# An antibody Fv against an AraC-type arabinose-binding domain

The starting design is an antibody Fv set against the strands and loops of a bacterial AraC-type arabinose-binding/dimerisation domain-containing protein. However plausible they look, the structures and binding effects here are computed, not measured.

Target: MPRLIEQPVIVKAAGNKPKQIEEFVGRVNSGDESISIARMVSPGGWVEPAQTPDFREMSVVLKGTLQVETREGICEVKAGQAIVLEPGEWVRYSTPDPDGAEYIAVCTPAFSPETVHRDEES

Starting design: VH: EVQLVQSGAEVKKPGSSVKVSCKASGGSVRNQRISWVRQAPGQGLEWMGGILFVRDRANYAQKFQGRVTITADESTSTAYMELSSLRSEDTAVYYCARPIMTTEPYTIWGQGTLVTVSS VL: NFMLTQPHSVSESPGKTVTISCTRSSGKILRRRVYWYQQRPGSAPTTVIYRDDKRPSGVPDRFSGSIDSSSNSASLTISGLKTEDEADYYCQSDDGRYDDRVFGGGTKLTVL

Modelled complex:
Amino acid sequence: MPRLIEQPVIVKAAGNKPKQIEEFVGRVNSGDESISIARMVSPGGWVEPAQTPDFREMSVVLKGTLQVETREGICEVKAGQAIVLEPGEWVRYSTPDPDGAEYIAVCTPAFSPETVHRDEES
Amino acid sequence: EVQLVQSGAEVKKPGSSVKVSCKASGGSVRNQRISWVRQAPGQGLEWMGGILFVRDRANYAQKFQGRVTITADESTSTAYMELSSLRSEDTAVYYCARPIMTTEPYTIWGQGTLVTVSS
Amino acid sequence: NFMLTQPHSVSESPGKTVTISCTRSSGKILRRRVYWYQQRPGSAPTTVIYRDDKRPSGVPDRFSGSIDSSSNSASLTISGLKTEDEADYYCQSDDGRYDDRVFGGGTKLTVL
């Protein structure tokens, strides 16, 4: 029996500016622990603290550019592109372009505050 | 193909400085970190530091703080490592290395630069 | 700061299996952060394992990597040993927080 998710829940974003996070599937909205799916609408100039998550995170960019800083450098993920971050990778996300970005973030296991492991601000 | 090509071997006297270059080809270096690693004769590998070109921000291993300066020139796709106050124990092969941002991320190494410090 | 400790040398006969250990001295060994390099005399290092257990293209599947959280260590395993595998092997990891990269002391593999 398919399950329709009629509306997302709004989850509070980290970072220097307000950002809209719409969780469709995950621990908060659907009770799923194996995967979370969220739509991110980030303003221009948004930067969040770096993190070293226990989960795998995959992002598909729909509009704008998502900047992904890793220990190897910076990867710019443009509309129509995707990026995969494995568990234990240090990453800092930002949307520096003035128009911001819109992207879908998928985490396996599902996102939680206990597994994201954000750094203190530096 | 991505390559790192380093400057040639050098012979230096104690107390002087050496500056080794590492030129990258096969792509933009703007968003890339270049690391420097050395290997003394008969010894293991030792990380010295690295630089992220776009941030123009270097970080250094504690052992080399104050003696090493790592810089970058994005227009020539070249990183530089300068080691000052040279001693005989600084005799080593100096390597630069960078990642490949692909489905198989791994480090690409330059050919190495032998620096000999002798009186 | 932490150290990565490897045996100084290991040896084994052709066709056999060898395991080279890499033990982290302090802090937990970080998942997906262990690299293994092979260095033949007179050559630059080359990567044989990245992110704990993955092989670059061109590296034979007889090379494998693993993590053991209980012993806070990583291992490089080479099965079906060949004389061409005779080289120095280094592990590498980082502390995650300060972007310090640390190499193990290296292990000389002899194939007799």

Numbering is sequential along each chain. Binder residues are marked VH or VL, and unmarked residues belong to the target.

VH lies along a target strand, with a backbone hydrogen bond from VH Asn31 to Ile74, VH Leu52 against Ile74, and VH Met101 against Glu72 and Cys75. VH Arg55 and VH Arg57 form salt bridges with Glu69. In VL, CDR-L3 gathers around Arg71, while VL Arg32 meets Glu86 and VL Arg51 pairs with Glu89. Each mutant is built on and compared with the baseline, the best design so far.

## The loops around Glu72 and Glu89

Q: What does VL G96Q, in CDR-L3, do to the starting design?

A: The mutant ranks far higher and becomes the baseline. Glycine only grazes Arg71 and Trp90. Glutamine lies against Gly88 and Glu89, hydrogen-bonds to the Trp90 backbone, and uses its own backbone to bond with Arg71. VH Thr102 also gains contact with Gly73 and Ile74. The added side chain probably fills a gap where polar partners are available.

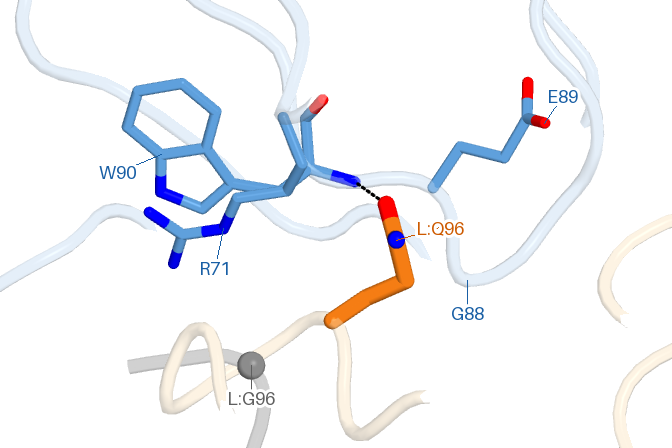
VL G96Q is shown with the old residue in gray, the new in orange, and target Arg71, Gly88, Glu89 and Trp90 in blue. The close-ups each come from a single predicted structure, whose polar contacts are dashed; a bond that most other predictions lack is treated as absent in the text.

Q: How does VH M101I fare together with VL R32H?

A: Predicted binding is stronger, and both changes are kept. VH Met101 has no steady contact in the current baseline, whereas isoleucine rests on Glu72, Gly73 and Cys75. Its stiffer, branched shape may seat better there. VL His32 gives up the Glu86 contact, but the pose shifts and VL Arg33 reaches Glu86 and the Pro87 backbone. Neither change can be credited alone.

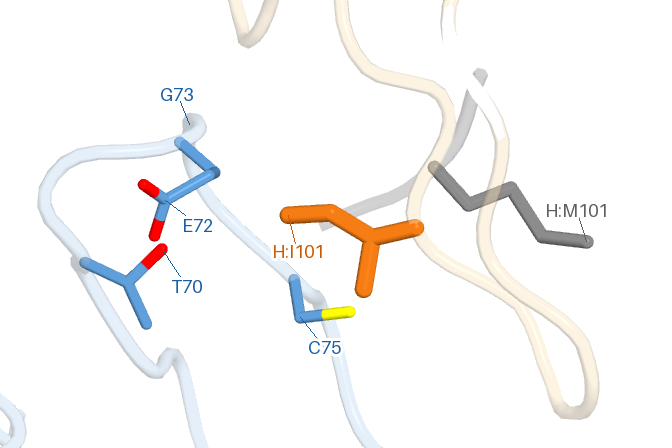
VH M101I is shown near target Thr70, Glu72, Gly73 and Cys75, with the old binder laid onto the new pose.

Q: What follows from replacing two arginines, through VH R33Y and VL R51H?

A: This mutant is expected to be a stronger binder and is the new baseline. In CDR-H1, tyrosine trades arginine's hydrogen bond to the Arg71 backbone for packing against Glu72. In CDR-L2, histidine loses the Glu89 salt bridge and only brushes Glu86 and Glu89. A bridge from VL Arg101 to Glu72 also goes. Ring packing may outweigh these losses, though the two changes are not separated.

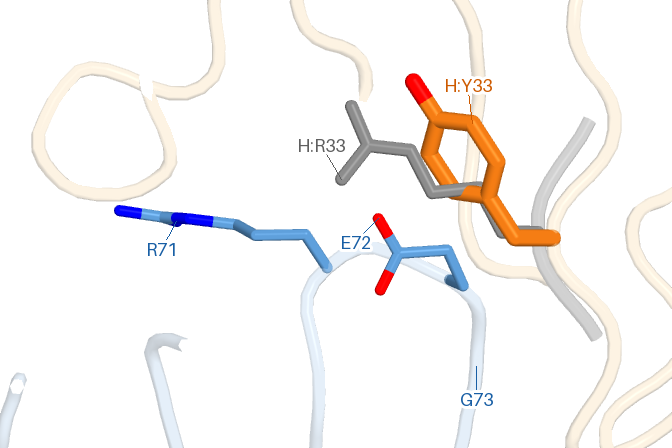
VH R33Y is shown beside target Arg71, Glu72 and Gly73.

## Ile74, Glu69 and Asp54

Q: What happens with VH N31P and VL R31V, in the first CDR of each chain?

A: Predicted binding is far weaker, so the baseline stands. Proline keeps asparagine's backbone hydrogen bond and packing with Ile74. Valine loses the salt bridge to Asp54 and scarcely reaches Pro87 and Gly88, and the bond from VL Gln96 to Glu72 disappears. The lost charge pair is a plausible cause, but proline could also strain its loop.

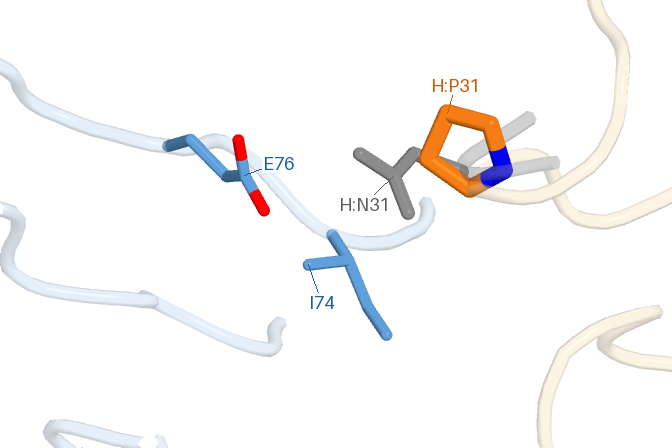
VH N31P is shown beside target Ile74 and Glu76.

Q: What is the effect of trimming two side chains with VH Y33F and VH L52V?

A: The mutant ranks about level and is not kept. Phenylalanine still lies against Glu72, and valine in CDR-H2 still reaches Ile74. The tyrosine hydroxyl and the extra length of leucine both appear dispensable.

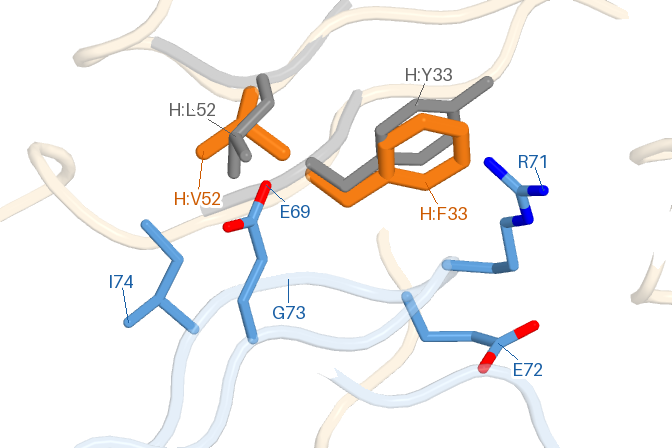
VH Y33F and VH L52V are shown with target Glu69, Arg71, Glu72, Gly73 and Ile74.

Q: Where does VH R57N with VL Y98E rank?

A: It roughly ties with the baseline, which stays. Asparagine drops the salt bridge to Glu69, and glutamate loses tyrosine's faint touch on Arg71. Neither new residue has a steady partner, which suggests that the old contacts add little.

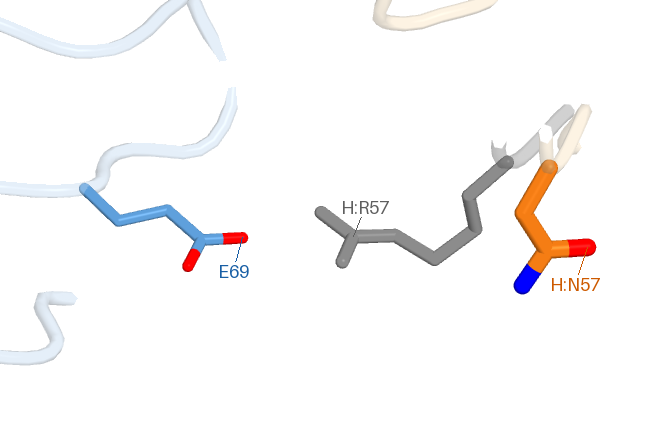
VH R57N is shown with target Glu69.

Q: How does the design respond to VL R31K and VL D99Q?

A: Predicted binding is about the same, and neither change is kept. Lysine preserves the salt bridge to Asp54, as its positive charge allows. Glutamine stays against Arg71 but cannot form aspartate's salt bridge. VL Arg101 regains its bridge to Glu72, which may offset that loss.

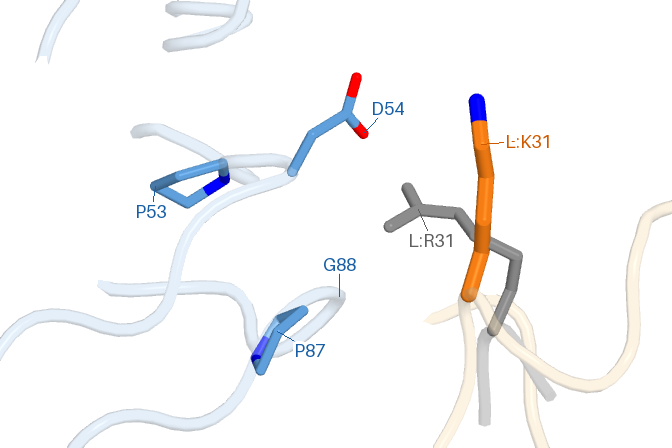
VL R31K is shown near target Pro53, Asp54, Pro87 and Gly88.

Q: What does VH R57T do on its own?

A: The ranking hardly moves, and the baseline holds. Threonine, like asparagine, loses the Glu69 bridge and finds no lasting replacement. This charge pair seems optional, perhaps because VH Arg55 already serves the same glutamate.

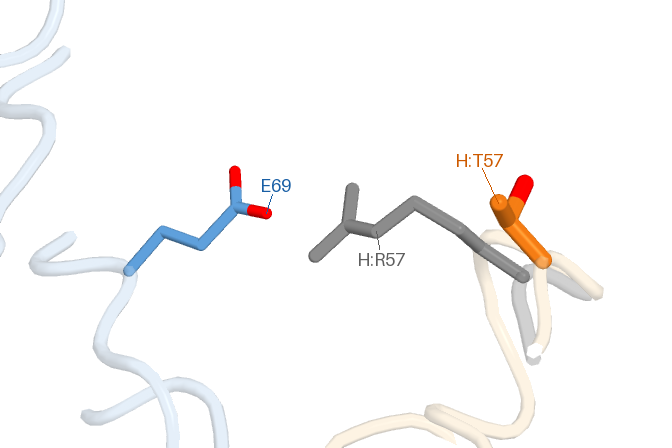
VH R57T is shown with target Glu69.

## Arg71, Glu72 and the flanking strands

Q: What comes of combining VH R55N with VL Q96Y?

A: The mutant comes out behind in the prediction and is set aside. Asparagine reduces a salt bridge with Glu69 to a glancing contact. Tyrosine keeps glutamine's hydrogen bonds with Arg71 and Glu72 but loses the one to the Trp90 backbone, and VL Arg97 loses its backbone bond to Arg71. The ring may be too bulky here, although this pair alone cannot assign the cost.

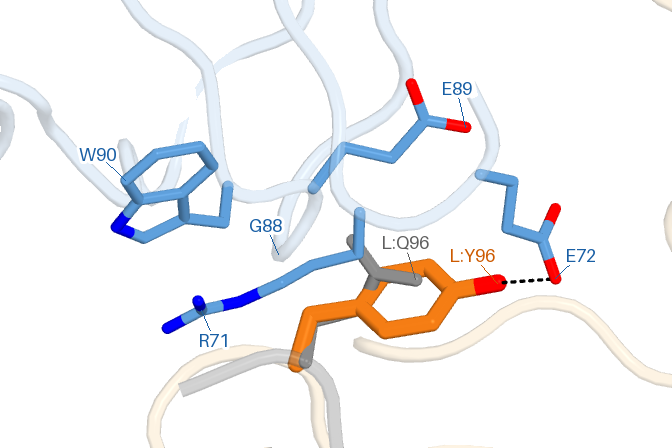
VL Q96Y is shown among target Arg71, Glu72, Gly88, Glu89 and Trp90.

Q: How do VH N31H and VL Q96N compare with the baseline?

A: They come out about even and are not carried forward. Histidine keeps the Ile74 contacts and adds one with Glu76. VL Asn96 lacks glutamine's bond to Glu72 but retains those to Arg71 and the Trp90 backbone, so a shorter amide seems sufficient.

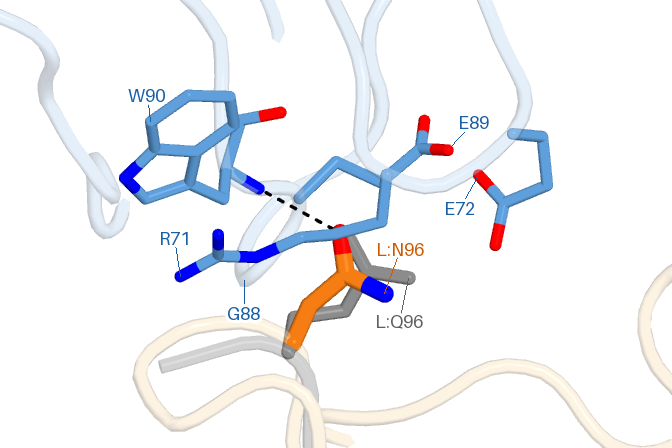
VL Q96N is shown among target Arg71, Glu72, Gly88, Glu89 and Trp90.

Q: What is the result of VH Y33Q alone?

A: The mutant is predicted to bind far more weakly, so tyrosine stays. Glutamine still touches Glu72 and even adds a backbone hydrogen bond with it, so the contacts do not explain the drop. A flat, rigid ring may offer a fit that a flexible polar chain cannot.

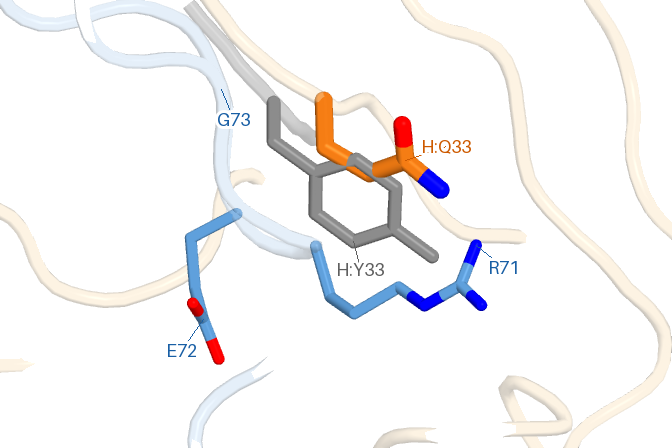
VH Y33Q is shown beside target Arg71, Glu72 and Gly73.

Q: What does VH R55N do without an accompanying change?

A: Predicted binding is essentially unchanged, and the baseline remains. The salt bridge to Glu69 disappears, and asparagine has no steady contact. Since this loss is tolerated, the earlier setback probably comes from VL Q96Y, alone or through the combination.

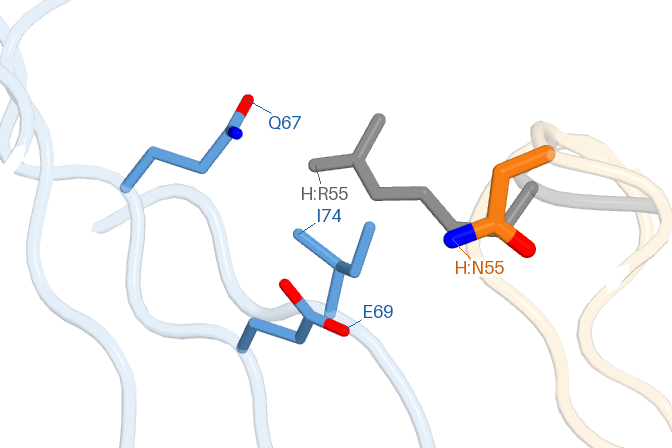
VH R55N is shown near target Gln67, Glu69 and Ile74.

## The Cys75 strand and the Pro87 loop

Q: How does VH N31Y fare with VL R33K?

A: This mutant ranks alongside the baseline and does not replace it. Tyrosine keeps the Ile74 contacts, meets Glu76 and hydrogen-bonds to Gln67. Lysine stays against Glu86, exchanging arginine's bond to the Pro87 backbone for a salt bridge with that glutamate. The added contacts bring no net predicted gain.

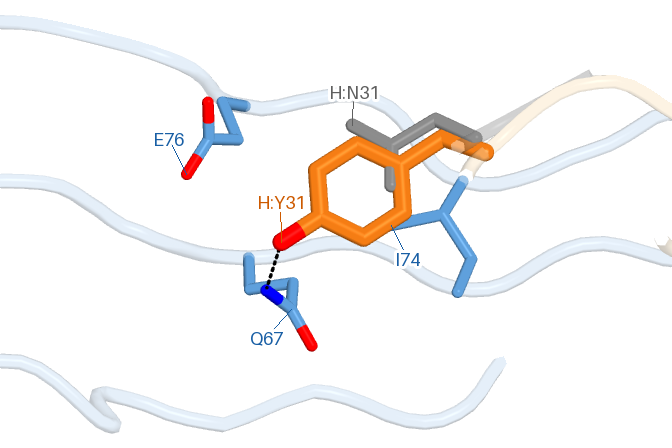
VH N31Y is shown near target Gln67, Ile74 and Glu76.

Q: What happens with VH I101L and VL Y98D?

A: The mutant is expected to bind about as well and is not kept. Leucine covers Glu72, Gly73 and Cys75 as isoleucine does, suggesting that either branched hydrophobic shape fits. Aspartate loses tyrosine's marginal contact with Arg71 at no evident cost.

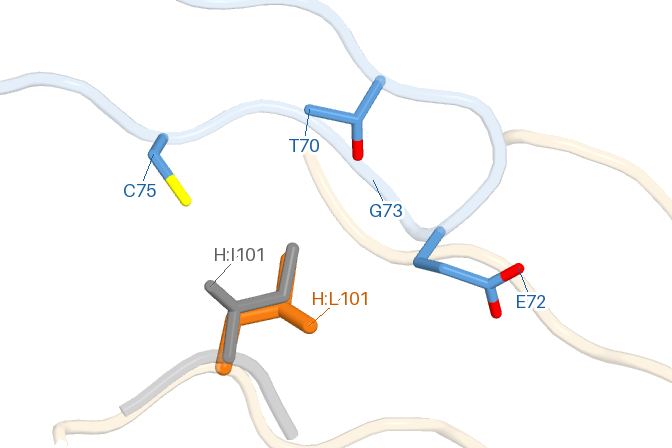
VH I101L is shown near target Thr70, Glu72, Gly73 and Cys75.

Q: Where does VH I101N with VL R31Y rank?

A: It ranks far lower, leaving the baseline in place. Asparagine loses isoleucine's hold on Glu72, Gly73 and Cys75. Tyrosine leans on Pro87 and Gly88 but gives up the Asp54 salt bridge. New hydrogen bonds to Glu72 from VL Tyr35 and VL His51 do not make up the difference. The lost packing, the lost charge pair or both could be responsible.

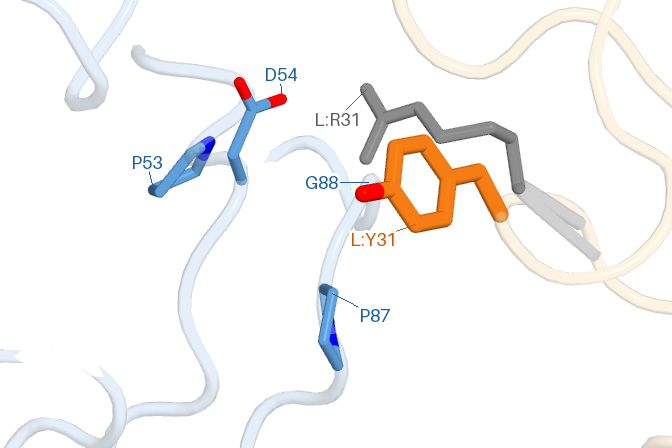
VL R31Y is shown near target Pro53, Asp54, Pro87 and Gly88.

## Side chains facing Glu72

Q: What is the effect of VL D94T, in CDR-L3?

A: The prediction is about even, and aspartate stays. Its negative charge sits close to that of Glu72, whereas neutral threonine only skims that residue. Removing the like charge brings no clear gain, so any repulsion is probably mild or offset by nearby positive groups.

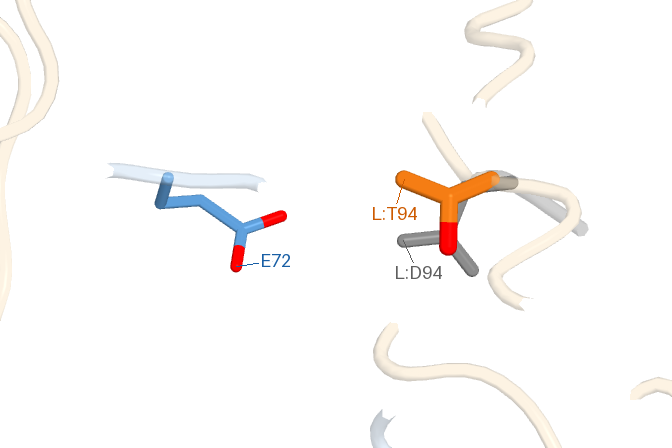
VL D94T is shown with target Glu72.

Q: How does VH Y33H compare with the baseline?

A: Predicted binding is similar, and the change is not kept. Histidine rests against Glu72 as tyrosine does. With phenylalanine also tolerated and glutamine far behind, an aromatic ring is the likely common requirement.

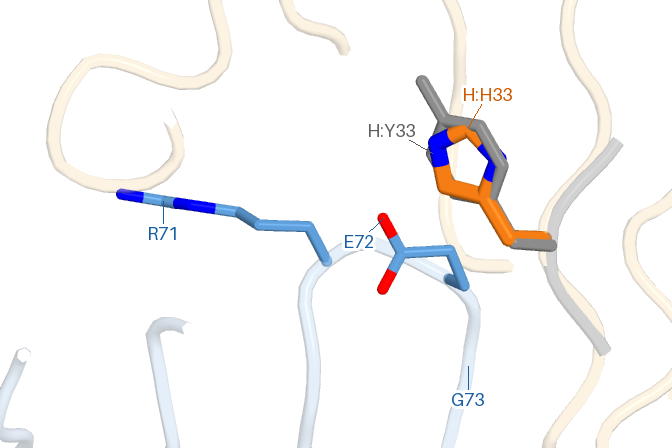
VH Y33H is shown beside target Arg71, Glu72 and Gly73.

## The whole interface

The best design overall carries VH R33Y, VH M101I, VL R32H, VL R51H and VL G96Q. It ranks far higher than the start, and its interface is predicted with confidence.

Final design: VH: EVQLVQSGAEVKKPGSSVKVSCKASGGSVRNQYISWVRQAPGQGLEWMGGILFVRDRANYAQKFQGRVTITADESTSTAYMELSSLRSEDTAVYYCARPIITTEPYTIWGQGTLVTVSS VL: NFMLTQPHSVSESPGKTVTISCTRSSGKILRHRVYWYQQRPGSAPTTVIYHDDKRPSGVPDRFSGSIDSSSNSASLTISGLKTEDEADYYCQSDDQRYDDRVFGGGTKLTVL

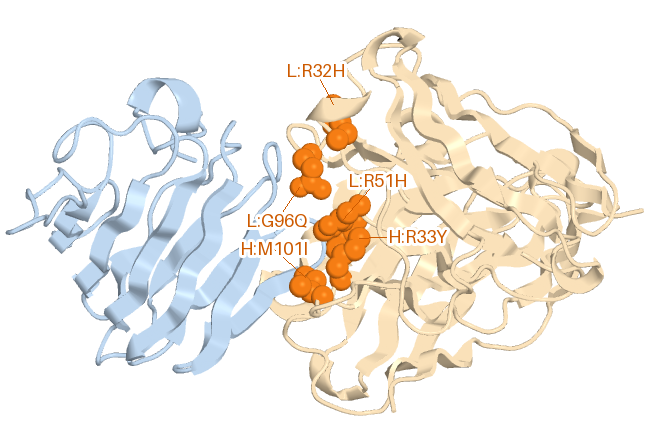
The final complex is shown with the target in pale blue, the binder in pale orange, and side chains that differ from the start as orange spheres.

The predictions favor a binder that fits closely around the target's stretch from Arg71 to Cys75. The clearest preferences, each backed by a single change, lie at VL 96 and VH 33. VL 96 suits an amide that reaches the Trp90 backbone, either glutamine or, apparently, asparagine. VH 33 suits a ring against Glu72, whether tyrosine, phenylalanine or histidine. Paired changes suggest, less firmly, isoleucine or leucine at VH 101 and arginine or lysine at VL 31, facing Asp54.

There is more freedom at VH 31, where asparagine, histidine and tyrosine all keep the backbone bond to Ile74. Either VH arginine facing Glu69 can go, though losing both is untested.

The predictions argue against glycine and probably tyrosine at VL 96, and against glutamine at VH 33. Asparagine at VH 101, proline at VH 31 and an uncharged residue at VL 31 are also best avoided, with the caution that each appears only alongside another change.